# Nanobody variants against a STAS/SEC14 domain-containing protein

The site on this target, a STAS/SEC14 domain-containing protein from Desulfovibrionaceae, posed a problem of mixed chemistry. Its largely helical surface set nonpolar side chains beside charged and polar ones, and a polar group covered by a binder generally needs a partner to replace the water it loses. Every structure and binding outcome described here came from computation, and none from experiment.

Target sequence: MAYTQIFTSKNEYLLCITDGVVDDAETFIEWALKLVAKAREARRTRILVDNRTLRLDLSPLDIITFANFLEDQGTAKLGLRLAVLSNPHNPETSRLVETALVNRSASYRSFRSQQEAQEWLLGEPLLSE

Starting nanobody: QWQLVESGGGLVQAGGSLRLSCTASGFNFFIHNMGWYRQTAGNEREWVAFIPIFLEDRYADSVKGRFTISRDNAKNTVYLQMNSLKPEDTAVYYCAAGLGASPYAMDYWGQGTPVTVSS

Predicted complex (target, then binder):
């Protein structure tokens, strides 16, 4: 099963909307690679990720594999900050993903409210404005 | 069955240029770091260039400024543009792919393409 990713550049952040299914670590890695590539192309470091309609069908092993891969690649050096609107029907998997990434020093935080996500995402001024 | 197939090798005069290609199949090229390596008879294989998926490409000191690695994900292909070639660049060139962020931890290897640089 596949997913779609749609990117829209907003005034202060990049919006990423994901719909569909991610069902293994490799697919989730591909999702992350596309997000990073678009953020670099748009020269954005603050990303609002709307995954409210994305189904994450991932085992704990898939999540750890994904997180370890990103850590090994040095993605923290990219300085990205992600505020994520999680699928409300997928709360345990969303928490495990957040825990795995935050434990590896990623700037990644889940929210139920778009307003709260935007407030956290934009609460500190951009360094290179 | 995975494959890495190098092409573009051959005989070239010193000071000349050559472009090597390596086409991948049977594994997910998009998520693999790619590299080029070379080996002369009786010596260990040496790293030449590395293009990671997230960070900047890197080069061995002996080729910096002369060689350029690049990739085309739509064609599952990695390239090595070799300029200002010297006789000491003569070797069999291999491409390799790996999930690790180190050019010394590669999982898949090609069969090699010979390059000869004459004086």
């Amino acid at each position: 099963m596949a997913y779609t990713q749609i990117f829209t550049s907003k005034n202060e952040y990049l919006l990423c909307i994901t719909d569909g299914v991610v069902d293994d670590a490799e697919t989730f890695i591909e999702w992350a690679l596309k997000l990073v590539a678009k953020a670099r192309e748009a020269r954005r470091t603050r990303i609002l990720v709307d995954n409210r309609t994305l189904r994450l069908d991932l085992s704990p092993l898939d999540i750890i594999t994904f997180a370890n891969f990103l850590e090994d690649q040095g993605t923290a050096k990219l300085g990205l900050r992600l505020a994520v609107l999680s699928n409300p029907h997928n709360p345990e998997t969303s928490r495990l993903v957040e825990t795995a990434l935050v434990n590896r020093s990623a700037s990644y935080r889940s929210f139920r409210s778009q307003q709260e996500a935007q407030e956290w995402l934009l609460g500190e001024p951009l360094l290179s404005e | 069955q995975w494959q890495l197939v190098e092409s573009g090798g051959g005989l070239v005069q010193a000071g000349g240029s050559l472009r090597l290609s390596c086409t991948a199949s049977g594994f997910n090229f998009f998520i693999h770091n790619m590299g080029w390596y070379r080996q002369t008879a009786g010596n260990e294989r040496e790293w030449v260039a590395f293009i990671p998926i997230f960070l900047e490409d890197r080069y061995a000191d002996s080729v910096k400024g002369r060689f350029t690695i690049s990739r085309d994900n739509a064609k599952n292909t990695v390239y090595l543009q070799m300029n200002s070639l010297k006789p000491e660049d003569t070797a069999v060139y291999y491409c390799a792919a790996g999930l690790g962020a180190s050019p010394y931890a590669m999982d898949y290897w090609g069969q090699g393409t010979p390059v000869t640089v004459s004086s």

Residues are numbered sequentially along each chain, not by an antibody scheme. Each variant was built on and compared with the current lead, initially the starting nanobody.

## A101H

The A101H variant's predicted affinity sank below that of the current lead. In CDR3, Ala101 had rested against target Asp72 and Gln73, with a backbone hydrogen bond to Asp72. The larger histidine may have crowded this spot, but no reliable model of the complex was available to confirm it. The edit was dropped.

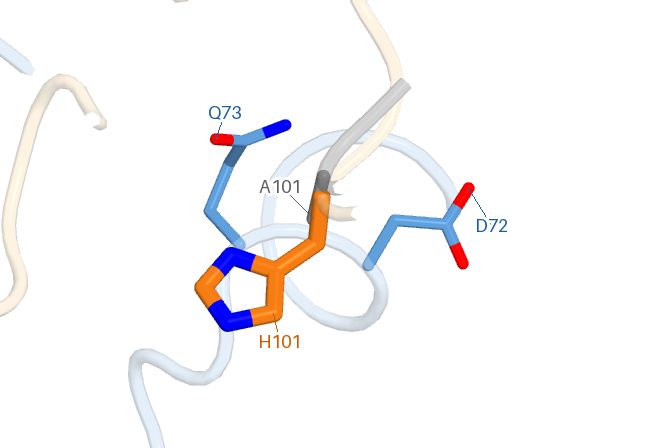
A101H, with the old side chain in gray, the new one in orange, and target Asp72 and Gln73 in blue. These views use one predicted model apiece and draw its polar contacts as dashes; the discussion ignores those that don't recur across predictions.

## N28Y, F54Q and L55Q

The variant with N28Y, F54Q and L55Q was predicted to bind far less tightly than the current lead. In CDR1, Asn28 had hydrogen-bonded to target Glu26. In CDR2, Phe54 had lain among target Leu33, Val36, Leu70, Gln73, Thr75 and Leu78, while its neighbor Leu55 only grazed the surface. Losing nonpolar contact was a plausible cause, but the variant could not be placed with confidence and no edit could be singled out. All were discarded.

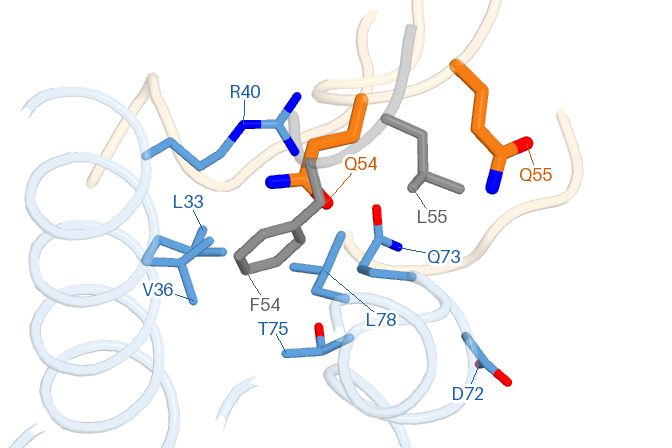
F54Q and L55Q, with target residues including Leu33, Val36, Arg40 and Leu78.

## I31V

For I31V, the computed result was a loss of binding relative to the current lead. Ile31 in CDR1 had touched target Glu26, Ile29 and Leu33. Valine is one carbon smaller and may have filled that space less well, although its position remained uncertain. Isoleucine stayed.

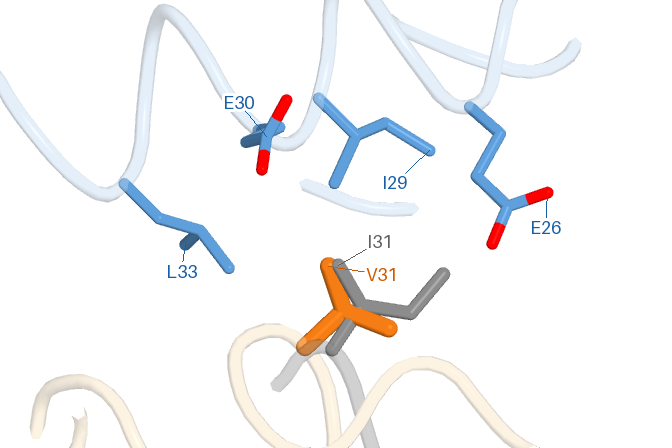
I31V beside target Glu26, Ile29, Glu30 and Leu33.

## F54D

F54D likely made the nanobody a looser binder than the current lead. No dependable structure emerged, but the phenylalanine's surroundings suggested a reason: target Leu33, Val36 and Leu78 offered a carboxylate little compensation for leaving water. The starting design remained the lead.

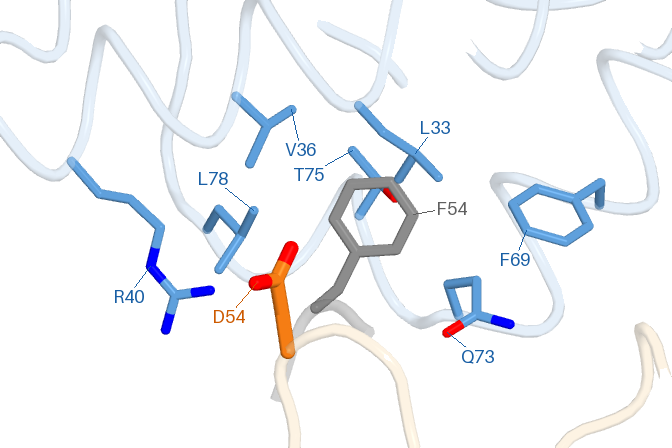
F54D with target residues including Leu33, Val36, Gln73 and Leu78.

## F54V

The F54V variant's predicted affinity rose far above that of the current lead. Valine kept the backbone hydrogen bond to target Arg40 and the contacts with target Gln73 and Leu78, while giving up those with Leu33, Val36, Leu70 and Thr75. A smaller footprint did not itself explain the gain. Perhaps a compact nonpolar side chain let CDR2 settle more easily than the aromatic ring had. F54V was carried forward.

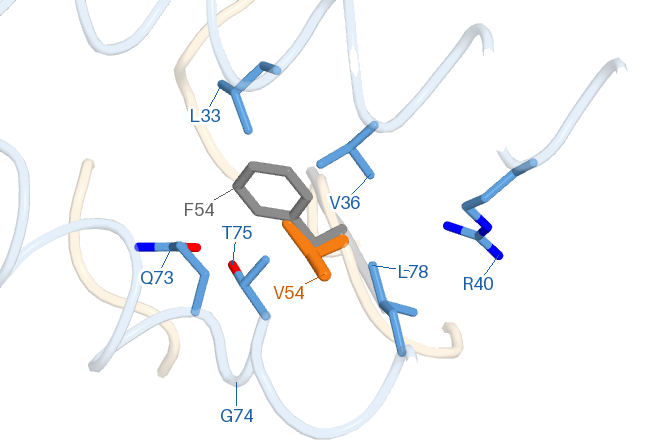
F54V with target residues including Arg40, Gln73 and Leu78.

## I31R

The I31R variant was modelled as binding far less tightly than the current lead. Arginine formed a salt bridge with target Glu26 and reached Phe69, but abandoned target Ile29, Glu30 and Leu33. Contacts shifted elsewhere too: binder Leu99 left target Phe69, and binder Ala101 lost its backbone bond to target Asp72. The new charge pair, even with added CDR2 contacts, apparently could not repay the lost packing. The edit was rejected.

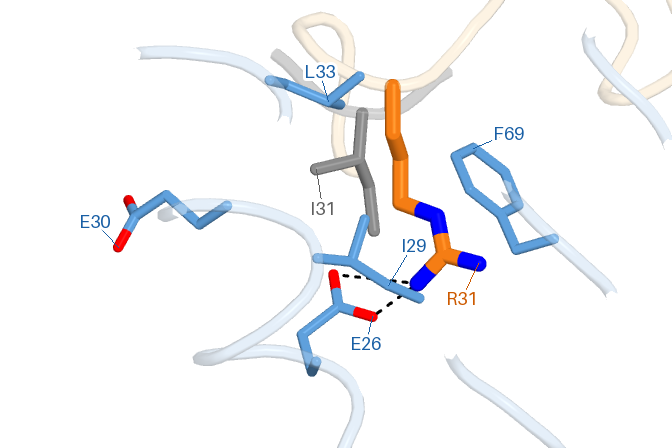
I31R among target Glu26, Ile29, Glu30, Leu33 and Phe69.

## N28Y

With N28Y alone, predicted binding showed a loss against the current lead. Tyrosine leaned on target Glu26 without the hydrogen bond that asparagine had supplied, and nearby binder Ile31 lost touch with target Glu26 and Glu30. A small amide seemed to suit this acidic patch better than a bulky ring. Asn28 was retained.

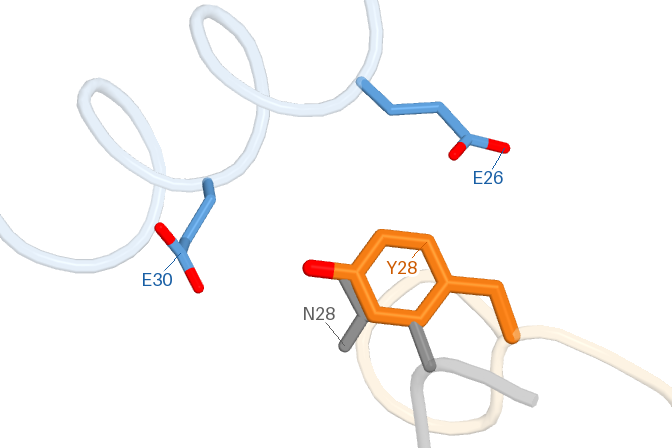
N28Y next to target Glu26 and Glu30.

## N28K

N28K was expected to make the nanobody a looser binder than the current lead. Despite its complementary charge, lysine only brushed target Glu26, and the hydrogen bond disappeared. This suggested that the position needed a well-placed donor more than a positive charge. The lead was unchanged.

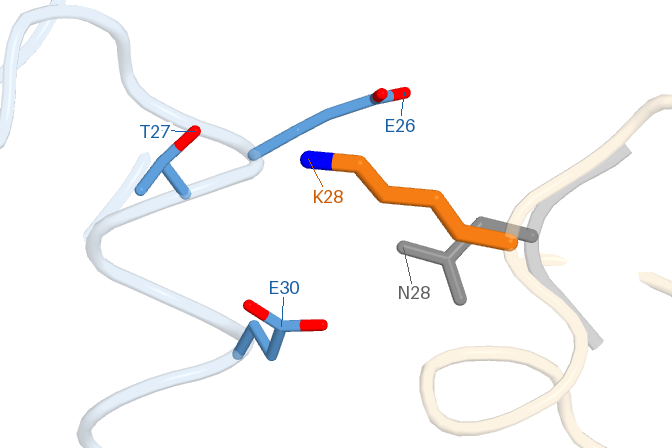
N28K near target Glu26, Thr27 and Glu30.

## N28L, N33S and I53W

With N28L, N33S and I53W together, computed affinity fell far below that of the current lead. Binder Asn28 and Asn33, both in CDR1, had hydrogen-bonded to target Glu26 and Gln73 respectively, and Ile53 in CDR2 had met target Leu33. Leucine's side chain cannot hydrogen-bond, serine has less reach, and tryptophan needs much more room. Any of these could have mattered, and the bound arrangement was too uncertain to say which. None was kept.

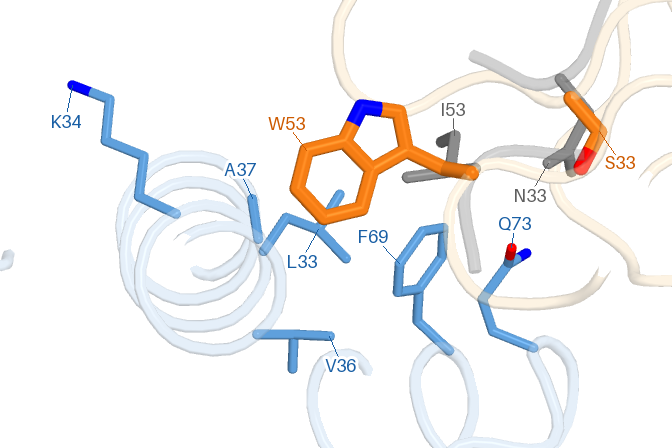
I53W and N33S, with target residues including Leu33, Phe69 and Gln73.

## L99D

The L99D variant was predicted to hold the target less tightly than the current lead. This CDR3 position kept its backbone hydrogen bond to target Gln73 but no longer lay against target Phe69. A short, charged side chain was presumably a poor partner for that aromatic ring. Binder Ala101 also lost its backbone bond to target Asp72. Leucine stayed.

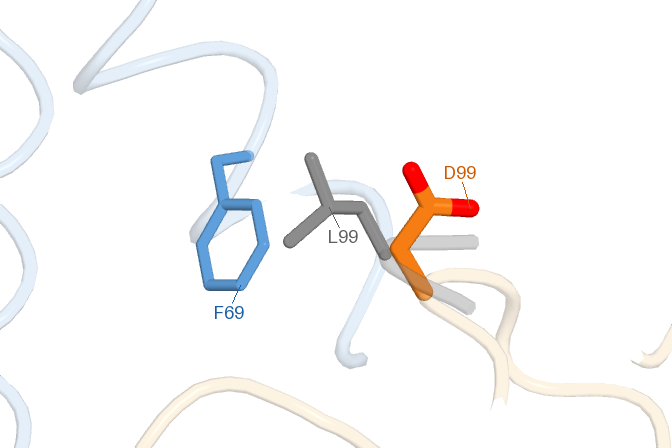
L99D beside target Phe69.

## G100R

For G100R, the computed result was a gain in binding over the current lead. Gly100 in CDR3 had scarcely reached target Asp72, whereas arginine lay against it and formed a salt bridge. That pairing probably drove the gain, since it was added without sacrificing an existing side chain. Binder Ile53 also picked up target Phe69 and Gln73, but it had done so in losing variants too. G100R joined F54V in the lead.

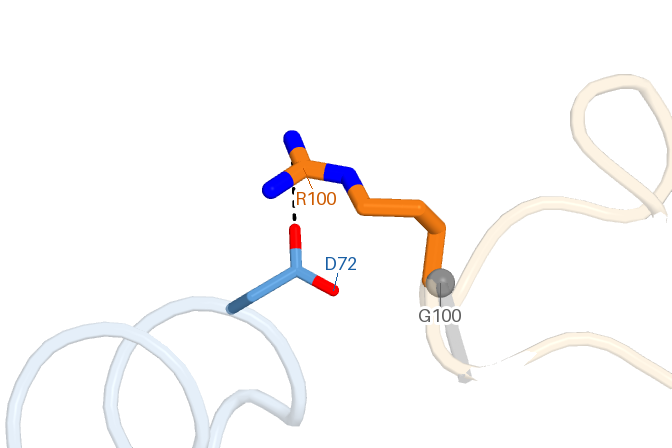
G100R beside target Asp72.

## N28Y, N33S and R100H

N28Y, N33S and R100H together likely made a far looser binder than the current lead. His100 replaced the salt bridge to target Asp72 with a hydrogen bond, and Ser33 lost the hydrogen bond to target Gln73. In the lead, binder Asn28 had bonded to both target Glu26 and Glu30, but tyrosine bonded only to Glu30. Polar interactions thus seemed to erode across the interface, though each edit's share was unknown. The variant was set aside.

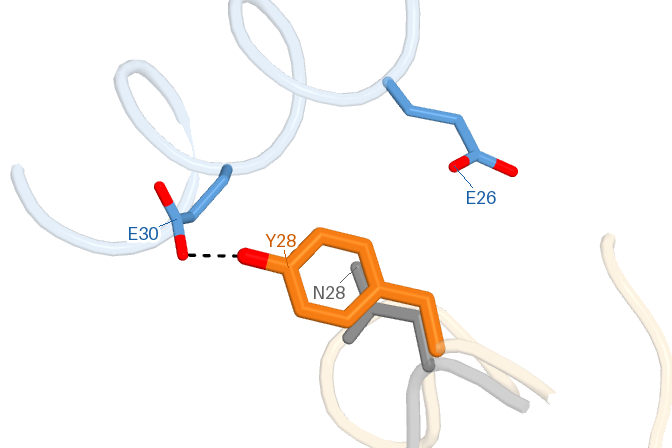
N28Y with target Glu26 and Glu30.

## V54T

The V54T variant's predicted affinity dropped below that of the current lead. Threonine resembles valine in shape but swaps a methyl for a hydroxyl. It kept the backbone bond to target Arg40, hydrogen-bonded to the backbone of target Gln73 and touched Thr75, yet lost valine's packing against Gln73 and Leu78. Nonpolar contact appeared to be worth more here than an added hydrogen bond. Valine was retained.

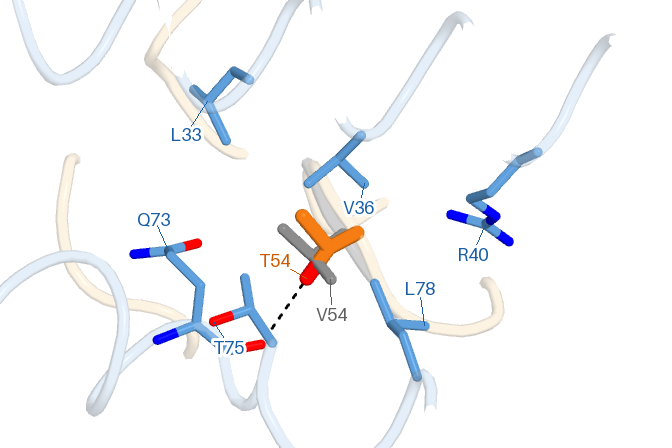
V54T with target residues including Arg40, Gln73, Thr75 and Leu78.

## I53L, A101S and S102D

The variant with I53L, A101S and S102D was predicted to bind more tightly than the current lead. Leu53 stayed against target Leu33 and Phe69 but no longer met Gln73. Ser101 preserved alanine's backbone bond to target Asp72 and its contact with Gln73, while CDR3 position 102 had no lasting target contact before or after. The contacts did not explain the gain, and no single edit could be credited. All three were carried forward.

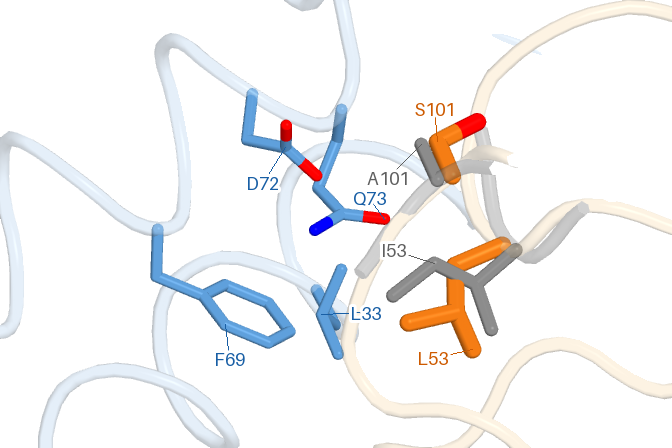
I53L and A101S, with target Leu33, Phe69, Asp72 and Gln73.

## I31R, L99F and S101D

For I31R, L99F and S101D combined, the modelled result was a large loss of binding relative to the current lead. Arg31 again paired with target Glu26 and lost Leu33. Phe99 kept the backbone bond to target Gln73 but did not pack against Phe69. Asp101 retained a backbone bond with target Asp72, though it may have brought like charges close together. The earlier I31R result made that edit a likely contributor, without clearing the others. None was adopted.

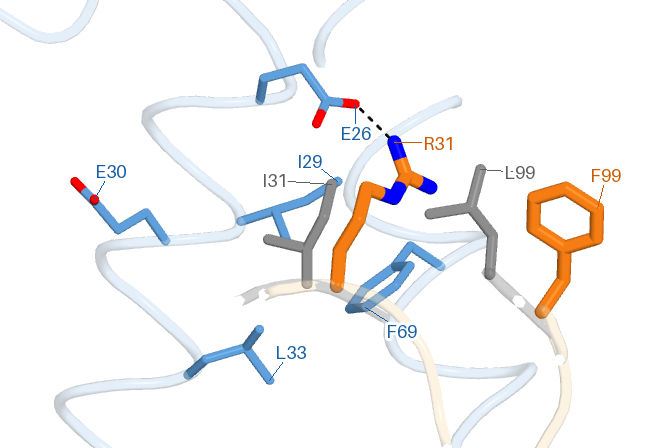
I31R and L99F, with target Glu26, Ile29, Glu30, Leu33 and Phe69.

## The resulting design

The best design of the series carried I53L, F54V, G100R, A101S and S102D. Its predicted binding was far better than that of the start, and its interface was modelled with confidence.

Final sequence: QWQLVESGGGLVQAGGSLRLSCTASGFNFFIHNMGWYRQTAGNEREWVAFIPLVLEDRYADSVKGRFTISRDNAKNTVYLQMNSLKPEDTAVYYCAAGLRSDPYAMDYWGQGTPVTVSS

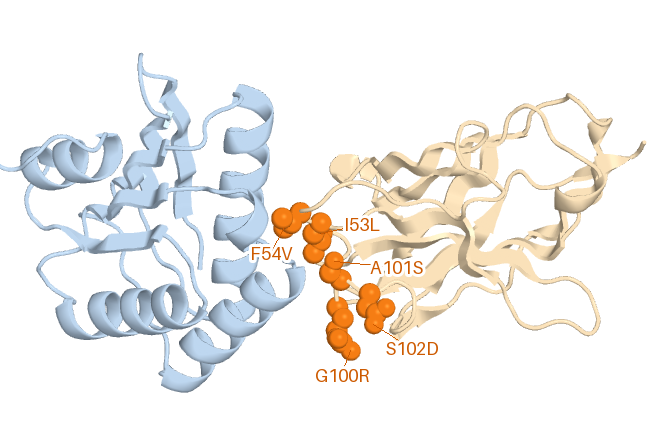
The whole final complex, with the target in pale blue, the binder in pale orange and side chains that differ from the start as orange spheres.

## What the target wants from a binder

The predictions favored aliphatic side chains over the target's nonpolar surface: binder Ile31 against target Ile29 and Leu33, binder Leu53 against target Leu33 and Phe69, and binder Leu99 against target Phe69. At binder position 54, facing target Leu78, compact valine was preferred to both phenylalanine and threonine. Binder Phe30, never varied, covered target Glu30, Leu33 and Lys34.

Around that core, they favored well-placed polar partners: binder Asn28 for target Glu26 and Glu30, and binder Arg100 for target Asp72. Binder Asn33 bonded to target Gln73 and binder Glu56 paired with target Arg40, though neither was tested alone. Binder positions 54, 99 and 101 added backbone hydrogen bonds, and small alanine or serine fitted at 101.

The predictions disfavored arginine or the shorter valine at binder position 31, aspartate at 54 or 99, tyrosine or lysine at 28, and histidine at 101. A new salt bridge was favored where it filled an unused position, and disfavored where it displaced nonpolar packing.